# Side-chain replacements in a minibinder against SsrA-binding protein

Target, SsrA-binding protein from Chloroflexota: MNEEQDAIKVVSRNRRASHDYHLERTFQAGLVLTGPEIKSIRAHNINLQDGFVQEREGELWLMNVHIKVYEQAGIYGLSDPLRPRKLLLRRKEIAQIITRMRERGYTAIPTMVFLQRGRAKIEIALAKGKKLYDKRADEAKRESERQIRQALKGRDRE

Starting binder: DEERERVLEALHEEHRRFMRAFRELMVQGPGLSDEDWQRIQRAFEAFMAEYERRMREFRERFRRQQ

Co-folded model of the target and the binder:
Amino acid sequence: MNEEQDAIKVVSRNRRASHDYHLERTFQAGLVLTGPEIKSIRAHNINLQDGFVQEREGELWLMNVHIKVYEQAGIYGLSDPLRPRKLLLRRKEIAQIITRMRERGYTAIPTMVFLQRGRAKIEIALAKGKKLYDKRADEAKRESERQIRQALKGRDRE
Amino acid sequence: DEERERVLEALHEEHRRFMRAFRELMVQGPGLSDEDWQRIQRAFEAFMAEYERRMREFRERFRRQQ
Repeated sequence: MNEEQDAIKVVSRNRRASHDYHLERTFQAGLVLTGPEIKSIRAHNINLQDGFVQEREGELWLMNVHIKVYEQAGIYGLSDPLRPRKLLLRRKEIAQIITRMRERGYTAIPTMVFLQRGRAKIEIALAKGKKLYDKRADEAKRESERQIRQALKGRDRE
Repeated sequence: DEERERVLEALHEEHRRFMRAFRELMVQGPGLSDEDWQRIQRAFEAFMAEYERRMREFRERFRRQQ
């Protein structure tokens, strides 16, 4: 009966991933979650659509993934549904992903979150953007450049 | 309280706005120069560092009020 315990239960998929990116090799990762976040994932209250992976000091972090956190009085009301979450991967896999993410045009994105043996896991794919620089460029580019400029300006002031 | 919710909503709105802009540029990855690519990556790092700092301040501010 171990096969039933090893069965994968898909919770959510990133349906836009293959629309925007050429997806390459995938990796299965664990997630560092709080109890309330695990509960929300089991209830399918997670949005992967605009998630990214970021490298920080040799570790990988899941960014911009919204996990709905139910209202909690006092201390629990301080949870951030968008907080970065550490990915749990083998050291070799982390190195491979980091090396690829340093190449221009490459990132890593979440493609699926699932349950296995009662634990939440996530599939990460190496991804290369599909869109040419010019598509719908003028208005989206102007807004994007403004946000980029603002973020860099704040860094210089610190 | 309403002030806590207002401050948190503002932080999340800034986060959503930046992430939308970042995503629009990331999907254009192959069409970007190495310099632009690096600039965008630095902007992401800077934004997240500032966002996380402001979230820590938010938590500290409203924890003390309890």

Every structure and every verdict on binding here comes from a computed prediction, not a measurement.

## Round 1: E45→K/F47→Y

Q: In the binder's second helix, E45 grazes target Q54 and F47 grazes target A151. Would E45→K/F47→Y hurt how this binder sticks to the target?

A: Yes, it's predicted to hurt. Y47 settles against target A151, but K45 only skims target Q54 and E55. Elsewhere, binder F22 leaves target F52 and binder R23 loses its salt bridge to target D20, which may outweigh the gain. The starting design remains the incumbent, the best so far.

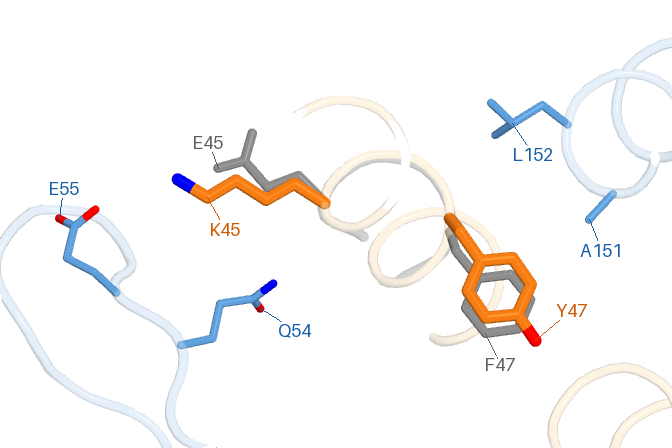
E45→K/F47→Y near target Q54, E55 and A151, with old side chains gray, new ones orange and target residues blue. In every panel, a dashed line is a polar contact in that particular model; the text follows the consensus of the predictions, so the two can differ.

## Round 2: V27→Q/W37→Q/R39→W/R42→M

Q: First-helix V27 rests against target D20, Y21 and K131. In the second helix, W37 covers target R104, G105 and Y106, R39 pairs with target E145, and R42 brushes target L152. Does V27→Q/W37→Q/R39→W/R42→M strengthen binding?

A: No, predicted binding gets much weaker. The binder cannot be placed reliably. Making two hydrophobic contacts polar is a plausible cause, though neither change is tested alone.

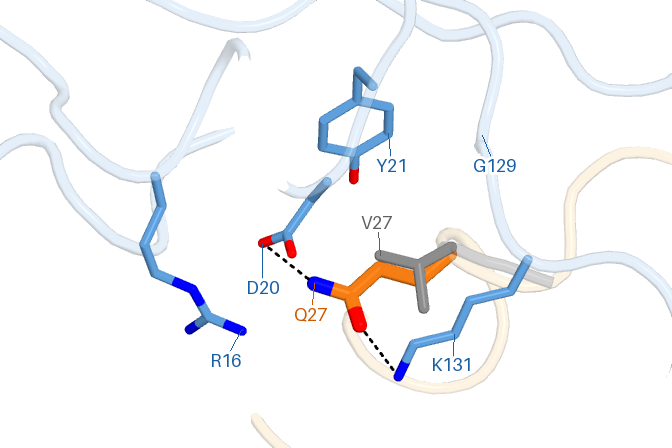
V27→Q beside target D20, Y21 and K131.

## Round 3: R23→Y/W37→S/F44→Y/Q66→H

Q: First-helix R23 forms salt bridges with target D20 and D50, W37 lies over target R104 to Y106, and second-helix F44 meets target Q54 and M63. Terminal Q66 has no lasting contact. Is the R23→Y/W37→S/F44→Y/Q66→H variant predicted to bind more strongly?

A: No, it appears to bind far more weakly. No dependable complex emerges, perhaps because a paired charge and a large ring disappear together.

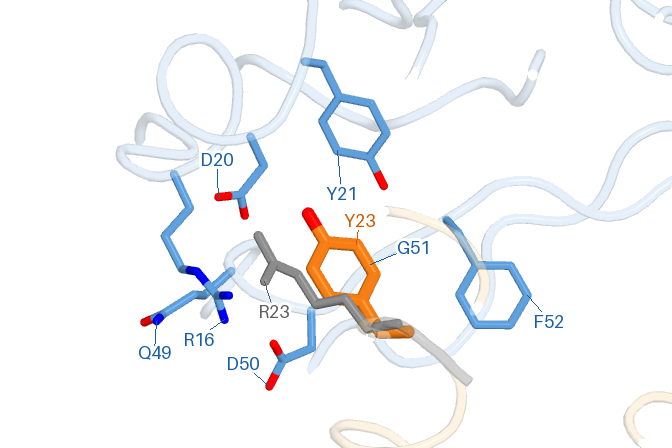
R23→Y among target D20, D50 and F52.

## Round 4: G29→S/Y51→R

Q: G29, in the binder's connecting loop, skims target R104 and G105, while second-helix Y51 hydrogen-bonds to target D80. Would G29→S/Y51→R hurt binding?

A: Yes, it's predicted to hurt badly. The binder's placement becomes uncertain. The loop may need glycine's flexibility, or arginine may substitute poorly for the tyrosine ring despite the nearby acid.

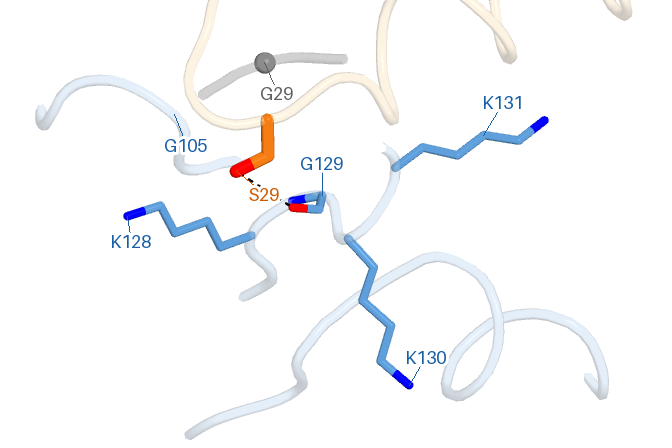
G29→S near target G105, K128 and G129.

## Round 5: M19→N/R23→K/Q28→H/W37→Y

Q: Along the first helix, M19 touches target N64, R23 pairs with target D20 and D50, and Q28 meets target K131 and Y133. W37 spans target R104 to Y106. Does M19→N/R23→K/Q28→H/W37→Y strengthen binding?

A: No, modelled binding gets far weaker. N19 hydrogen-bonds to target N64, but K23 bridges only to target D50, H28 keeps only target K131, and Y37 only target R104. Binder V27 also loses its backbone bond to target K131. The thinner interface probably explains the drop.

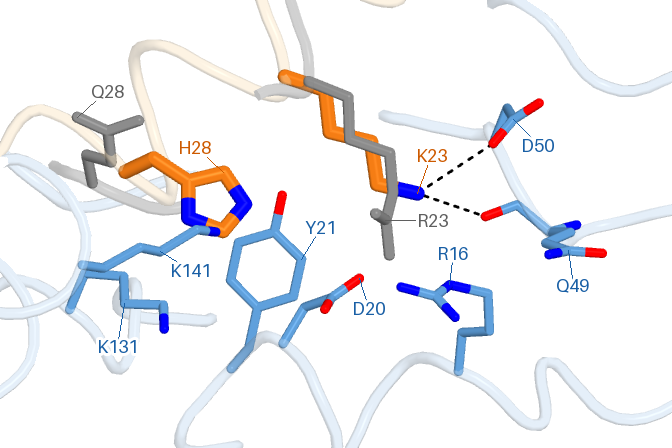
R23→K/Q28→H with target D20, D50 and K131.

## Round 6: G31→N/D34→L/Y51→R/E52→R

Q: Loop residue G31 brushes target Y133. In the second helix, D34 and E52 form salt bridges with target R104 and R56 respectively, and Y51 bonds to target D80. Is the G31→N/D34→L/Y51→R/E52→R variant predicted to bind more strongly?

A: No, it appears to bind much more weakly. Its contacts cannot be trusted, but removing both acids and putting a positive charge opposite target R56 is likely costly.

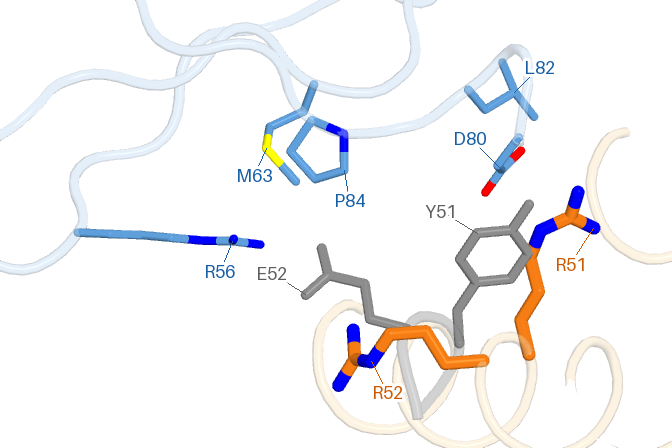
Y51→R/E52→R near target R56, D80 and P84.

## Round 7: V27→A/Q28→H/W37→Y/A43→K

Q: V27 nestles against target D20, Y21 and K131, Q28 against target K131 and Y133, W37 against target R104 to Y106, and second-helix A43 against target I148 and L152. Would V27→A/Q28→H/W37→Y/A43→K hurt binding?

A: Yes, it's expected to hurt. A27 and Y37 make only glancing contacts, H28 moves to target L132, and K43 retains just target I148. The smaller side chains at 27 and 37 probably leave their patches underfilled.

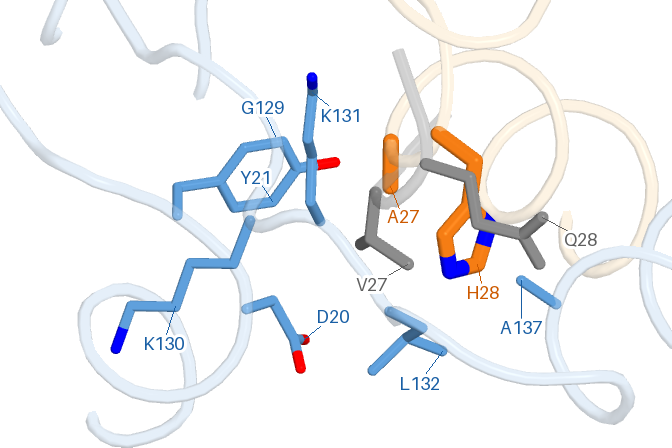
V27→A/Q28→H beside target Y21, K131 and L132.

## Round 8: V27→E/L32→E

Q: V27 sits by target D20 and Y21 and bonds backbone to backbone with target K131. The backbone of loop residue L32 bonds to target R104. Does V27→E/L32→E strengthen binding?

A: No, computed binding gets much weaker. No convincing arrangement is found. Glutamate at 27 may be repelled by target D20, although L32→E could contribute.

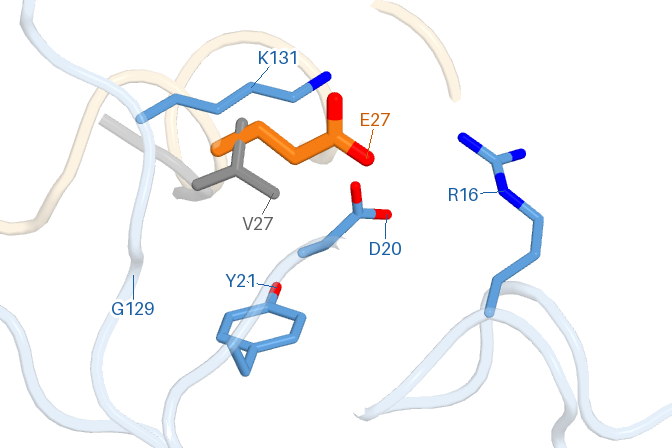
V27→E near target D20 and Y21, with the variant laid onto the earlier design's pose.

## Round 9: H12→F/F18→R

Q: In the first helix, H12 hydrogen-bonds to target D80 and touches target P81, while F18 lies against target Q147, I148 and A151. Is the H12→F/F18→R variant predicted to bind more strongly?

A: No, it appears to bind more weakly. The binder shifts. F12 keeps the same neighbours without the hydrogen bond, and R18 finds no steady partner. Each replacement seems mismatched: a nonpolar ring faces an acid, and a charge faces a largely nonpolar patch.

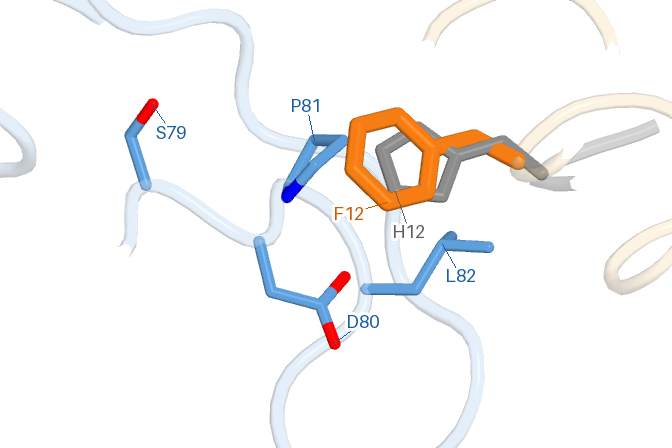
H12→F by target D80 and P81, with the old binder laid onto the new pose.

## Round 10: M55→R/R59→Y

Q: Late in the second helix, M55 touches target D80 and R59 touches target L78. Would M55→R/R59→Y hurt how the binder sticks?

A: Yes, it's predicted to hurt. R55 gains a salt bridge to target D80 and a bond to the backbone of target L82, and Y59 lies along target S79 to P81. However, the binder moves, and its H12, H15 and M19 lose packing. The local gains apparently come at the first helix's expense.

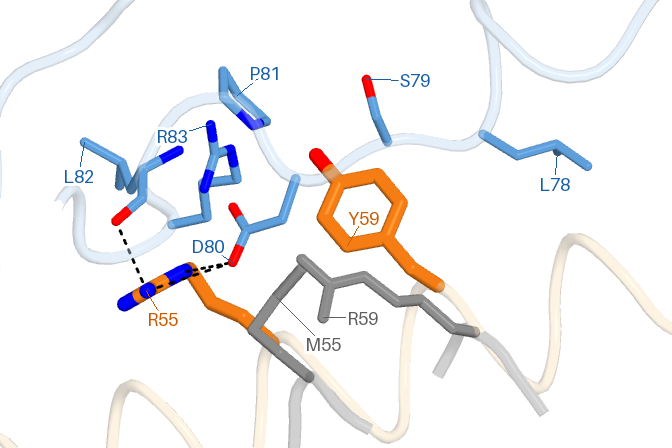
M55→R/R59→Y along target L78, D80 and L82.

## Round 11: A21→Y/A43→Y

Q: First-helix A21 fits against target S144 and Q147, its backbone bonding to the serine. A43 fits against target I148 and L152. Does A21→Y/A43→Y strengthen binding?

A: No, predicted binding gets weaker. Y21 instead bonds to target D138 and touches target K141, R142 and E145. Y43 makes little contact, and binder F44 leaves target M63. The rings may be too bulky for the alanines' places along this target helix.

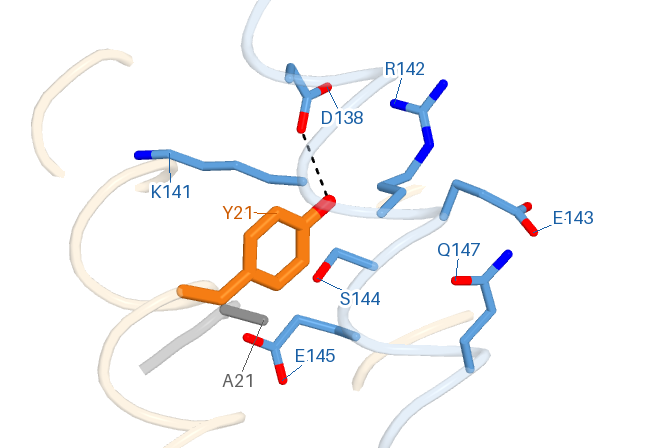
A21→Y beside target D138, K141 and S144.

## Round 12: R23→K/Q28→H

Q: R23 bridges to target D20 and D50 and touches target F52, but sits near the like charge of target R16. Q28 contacts target K131 and Y133. Is the R23→K/Q28→H variant predicted to bind more strongly?

A: Yes, it appears to bind more strongly, and it becomes the incumbent. K23 keeps both salt bridges, while H28 only brushes target L132 and A137. Less repulsion from target R16 might help, but K23 stays near it in round 5, so the contacts give no firm explanation. That round contains this same pair, which implicates M19→N, W37→Y or both in its large loss.

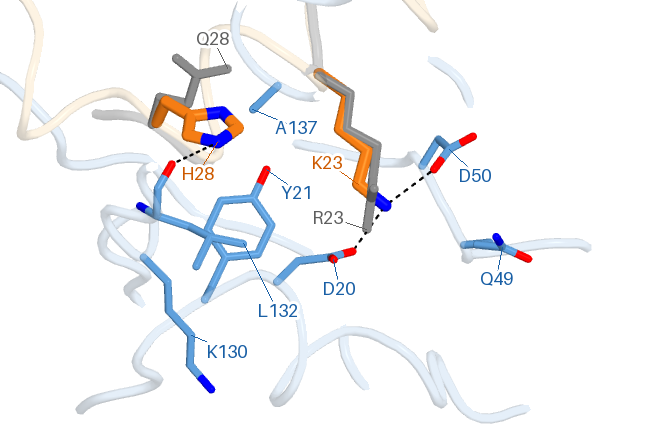
R23→K/Q28→H with target D20, D50, L132 and A137.

## Round 13: R17→T/K23→N

Q: In the new incumbent, first-helix R17 leans on target Q147, and K23 pairs with target D20 and D50. Would R17→T/K23→N hurt binding?

A: Yes, it's expected to hurt. The binder shifts, T17 scarcely reaches target Q147, and N23 hydrogen-bonds to target D50. A short, neutral amide probably cannot replace a positive charge spanning both acids.

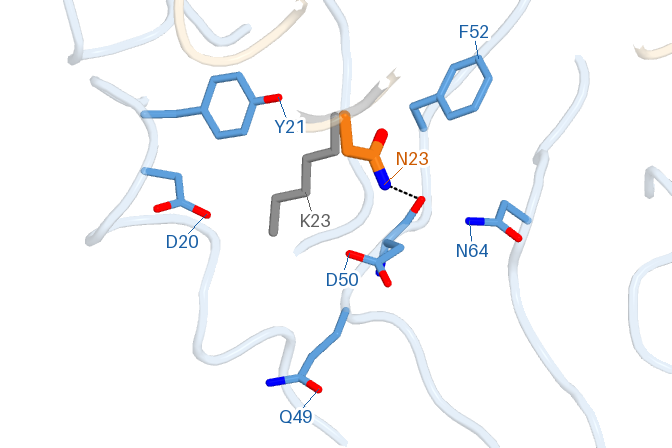
K23→N near target D20, D50 and F52.

## Round 14: A21→R/K23→H

Q: A21 sits against target S144 and Q147, and K23 links target D20 and D50. Does A21→R/K23→H strengthen binding?

A: No, modelled binding gets weaker. In a shifted pose, R21 merely grazes target Q150, while H23 hydrogen-bonds to target Y21 and T107 and forms no salt bridge. Lost charge pairing, extra bulk at 21 or both may be responsible.

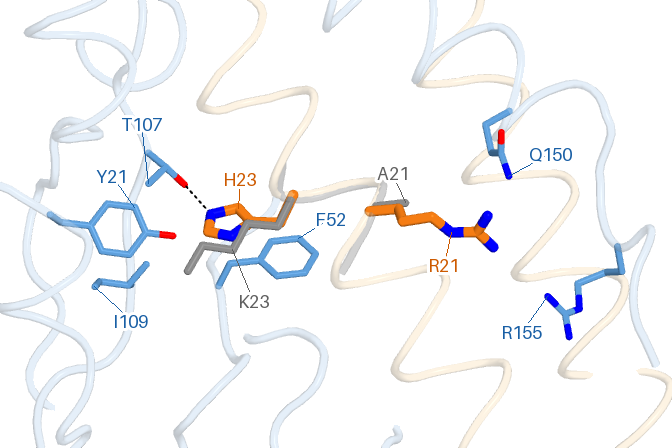
A21→R/K23→H near target Y21, T107 and Q150, with the old binder laid onto the new pose.

## Round 15: F22→L/M55→N

Q: First-helix F22 rests on target F52, and M55 on target D80. Is the F22→L/M55→N variant predicted to bind more strongly?

A: No, it appears to bind far more weakly. The modelled complex is too uncertain to read. Leucine may fail to reproduce the contact between aromatic rings, though the shorter, polar N55 could also matter.

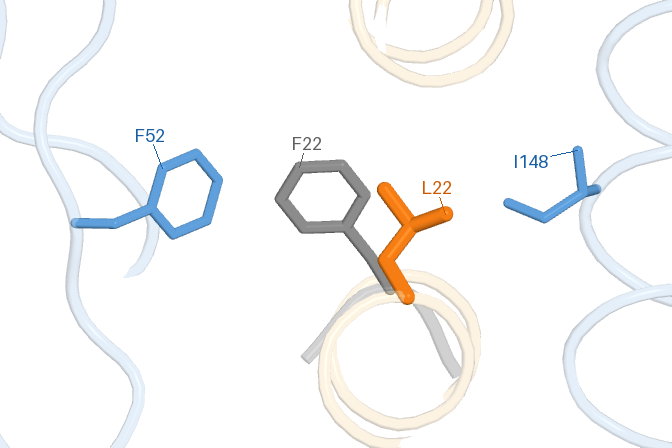
F22→L with target F52 and I148, the variant laid onto the earlier design's pose.

## Round 16: A10→E/P30→D/M48→N/R59→Q

Q: First-helix A10 has no lasting contact. Loop residue P30 touches target G105, K128 and G129, its backbone bonding to target R104. Second-helix M48 and R59 touch target M63 and L78 respectively. Would A10→E/P30→D/M48→N/R59→Q hurt binding?

A: No, it's actually predicted to help, and all four replacements join the incumbent. N48 still touches target M63 and adds a hydrogen bond to target Q54, while Q59 bonds to the backbone of target G77 and L78. E10 stays unengaged, and D30 just reaches target K128. Binder K23 and M26 also gain contact with target F52. The amides' new bonds plausibly help, but no replacement can be credited individually.

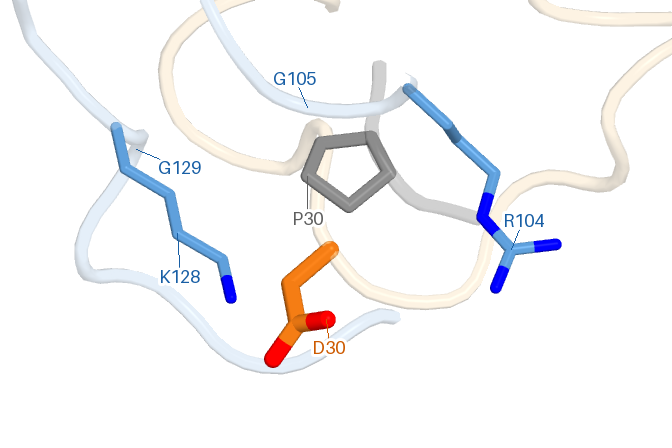
P30→D beside target R104, G105, K128 and G129.

## Round 17: H28→R/E52→P

Q: H28 now lies against target K131 and A137, while E52 pairs with target R56 and touches target P84. Does H28→R/E52→P strengthen binding?

A: No, predicted binding gets much weaker. The binder has no reliable placement. Proline removes the acid and probably distorts the second helix, and R28 may be repelled by target K131.

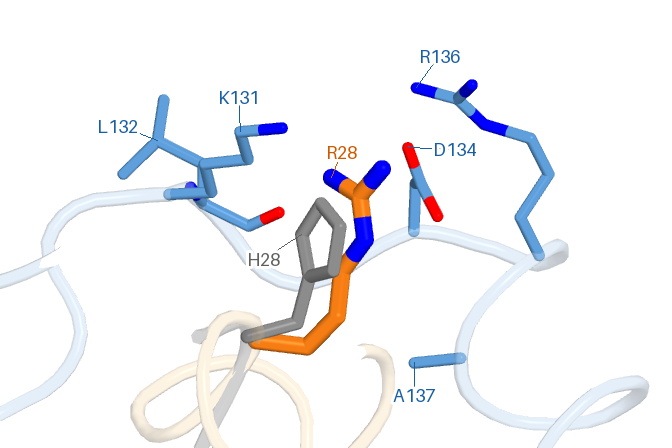
H28→R near target K131 and A137, with the variant laid onto the earlier design's pose.

## The resulting design

The best design overall comes from round 16 and carries A10→E/R23→K/Q28→H/P30→D/M48→N/R59→Q. It is predicted to bind far more strongly than the start, with a confidently modelled interface.

Final binder: DEERERVLEELHEEHRRFMRAFKELMVHGDGLSDEDWQRIQRAFEAFNAEYERRMREFQERFRRQQ

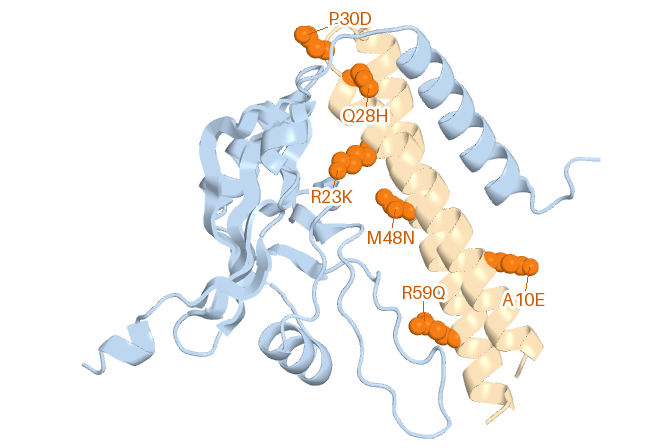
The whole final complex, with the target pale blue, the binder pale orange and side chains that differ from the start as orange spheres.

## What this target wants from a binder

Because replacements come in groups, preferences at single positions are inferences. The predictions favor hydrophobic side chains at binder F18 against target I148, F22 and M26 against target F52, V27 against target Y21, W37 across target R104 to Y106, and F44 against target F52 and M63.

Around these, they favor matched charges: lysine at binder position 23 for target D20 and D50, and acids at 34 and 52 for target R104 and R56. They also favor hydrogen bonds from binder H12 and Y51 to target D80, and from amides at 48 and 59 to target Q54 and the backbone of target G77 and L78.

They disfavor variants that shrink binder W37 or F22, make V27 smaller or polar, remove the charge at 23 or 52, enlarge the alanines at 21 and 43, or put arginine at 18 or 51. New contacts appear to be a poor trade when they shift the binder away from those it already makes.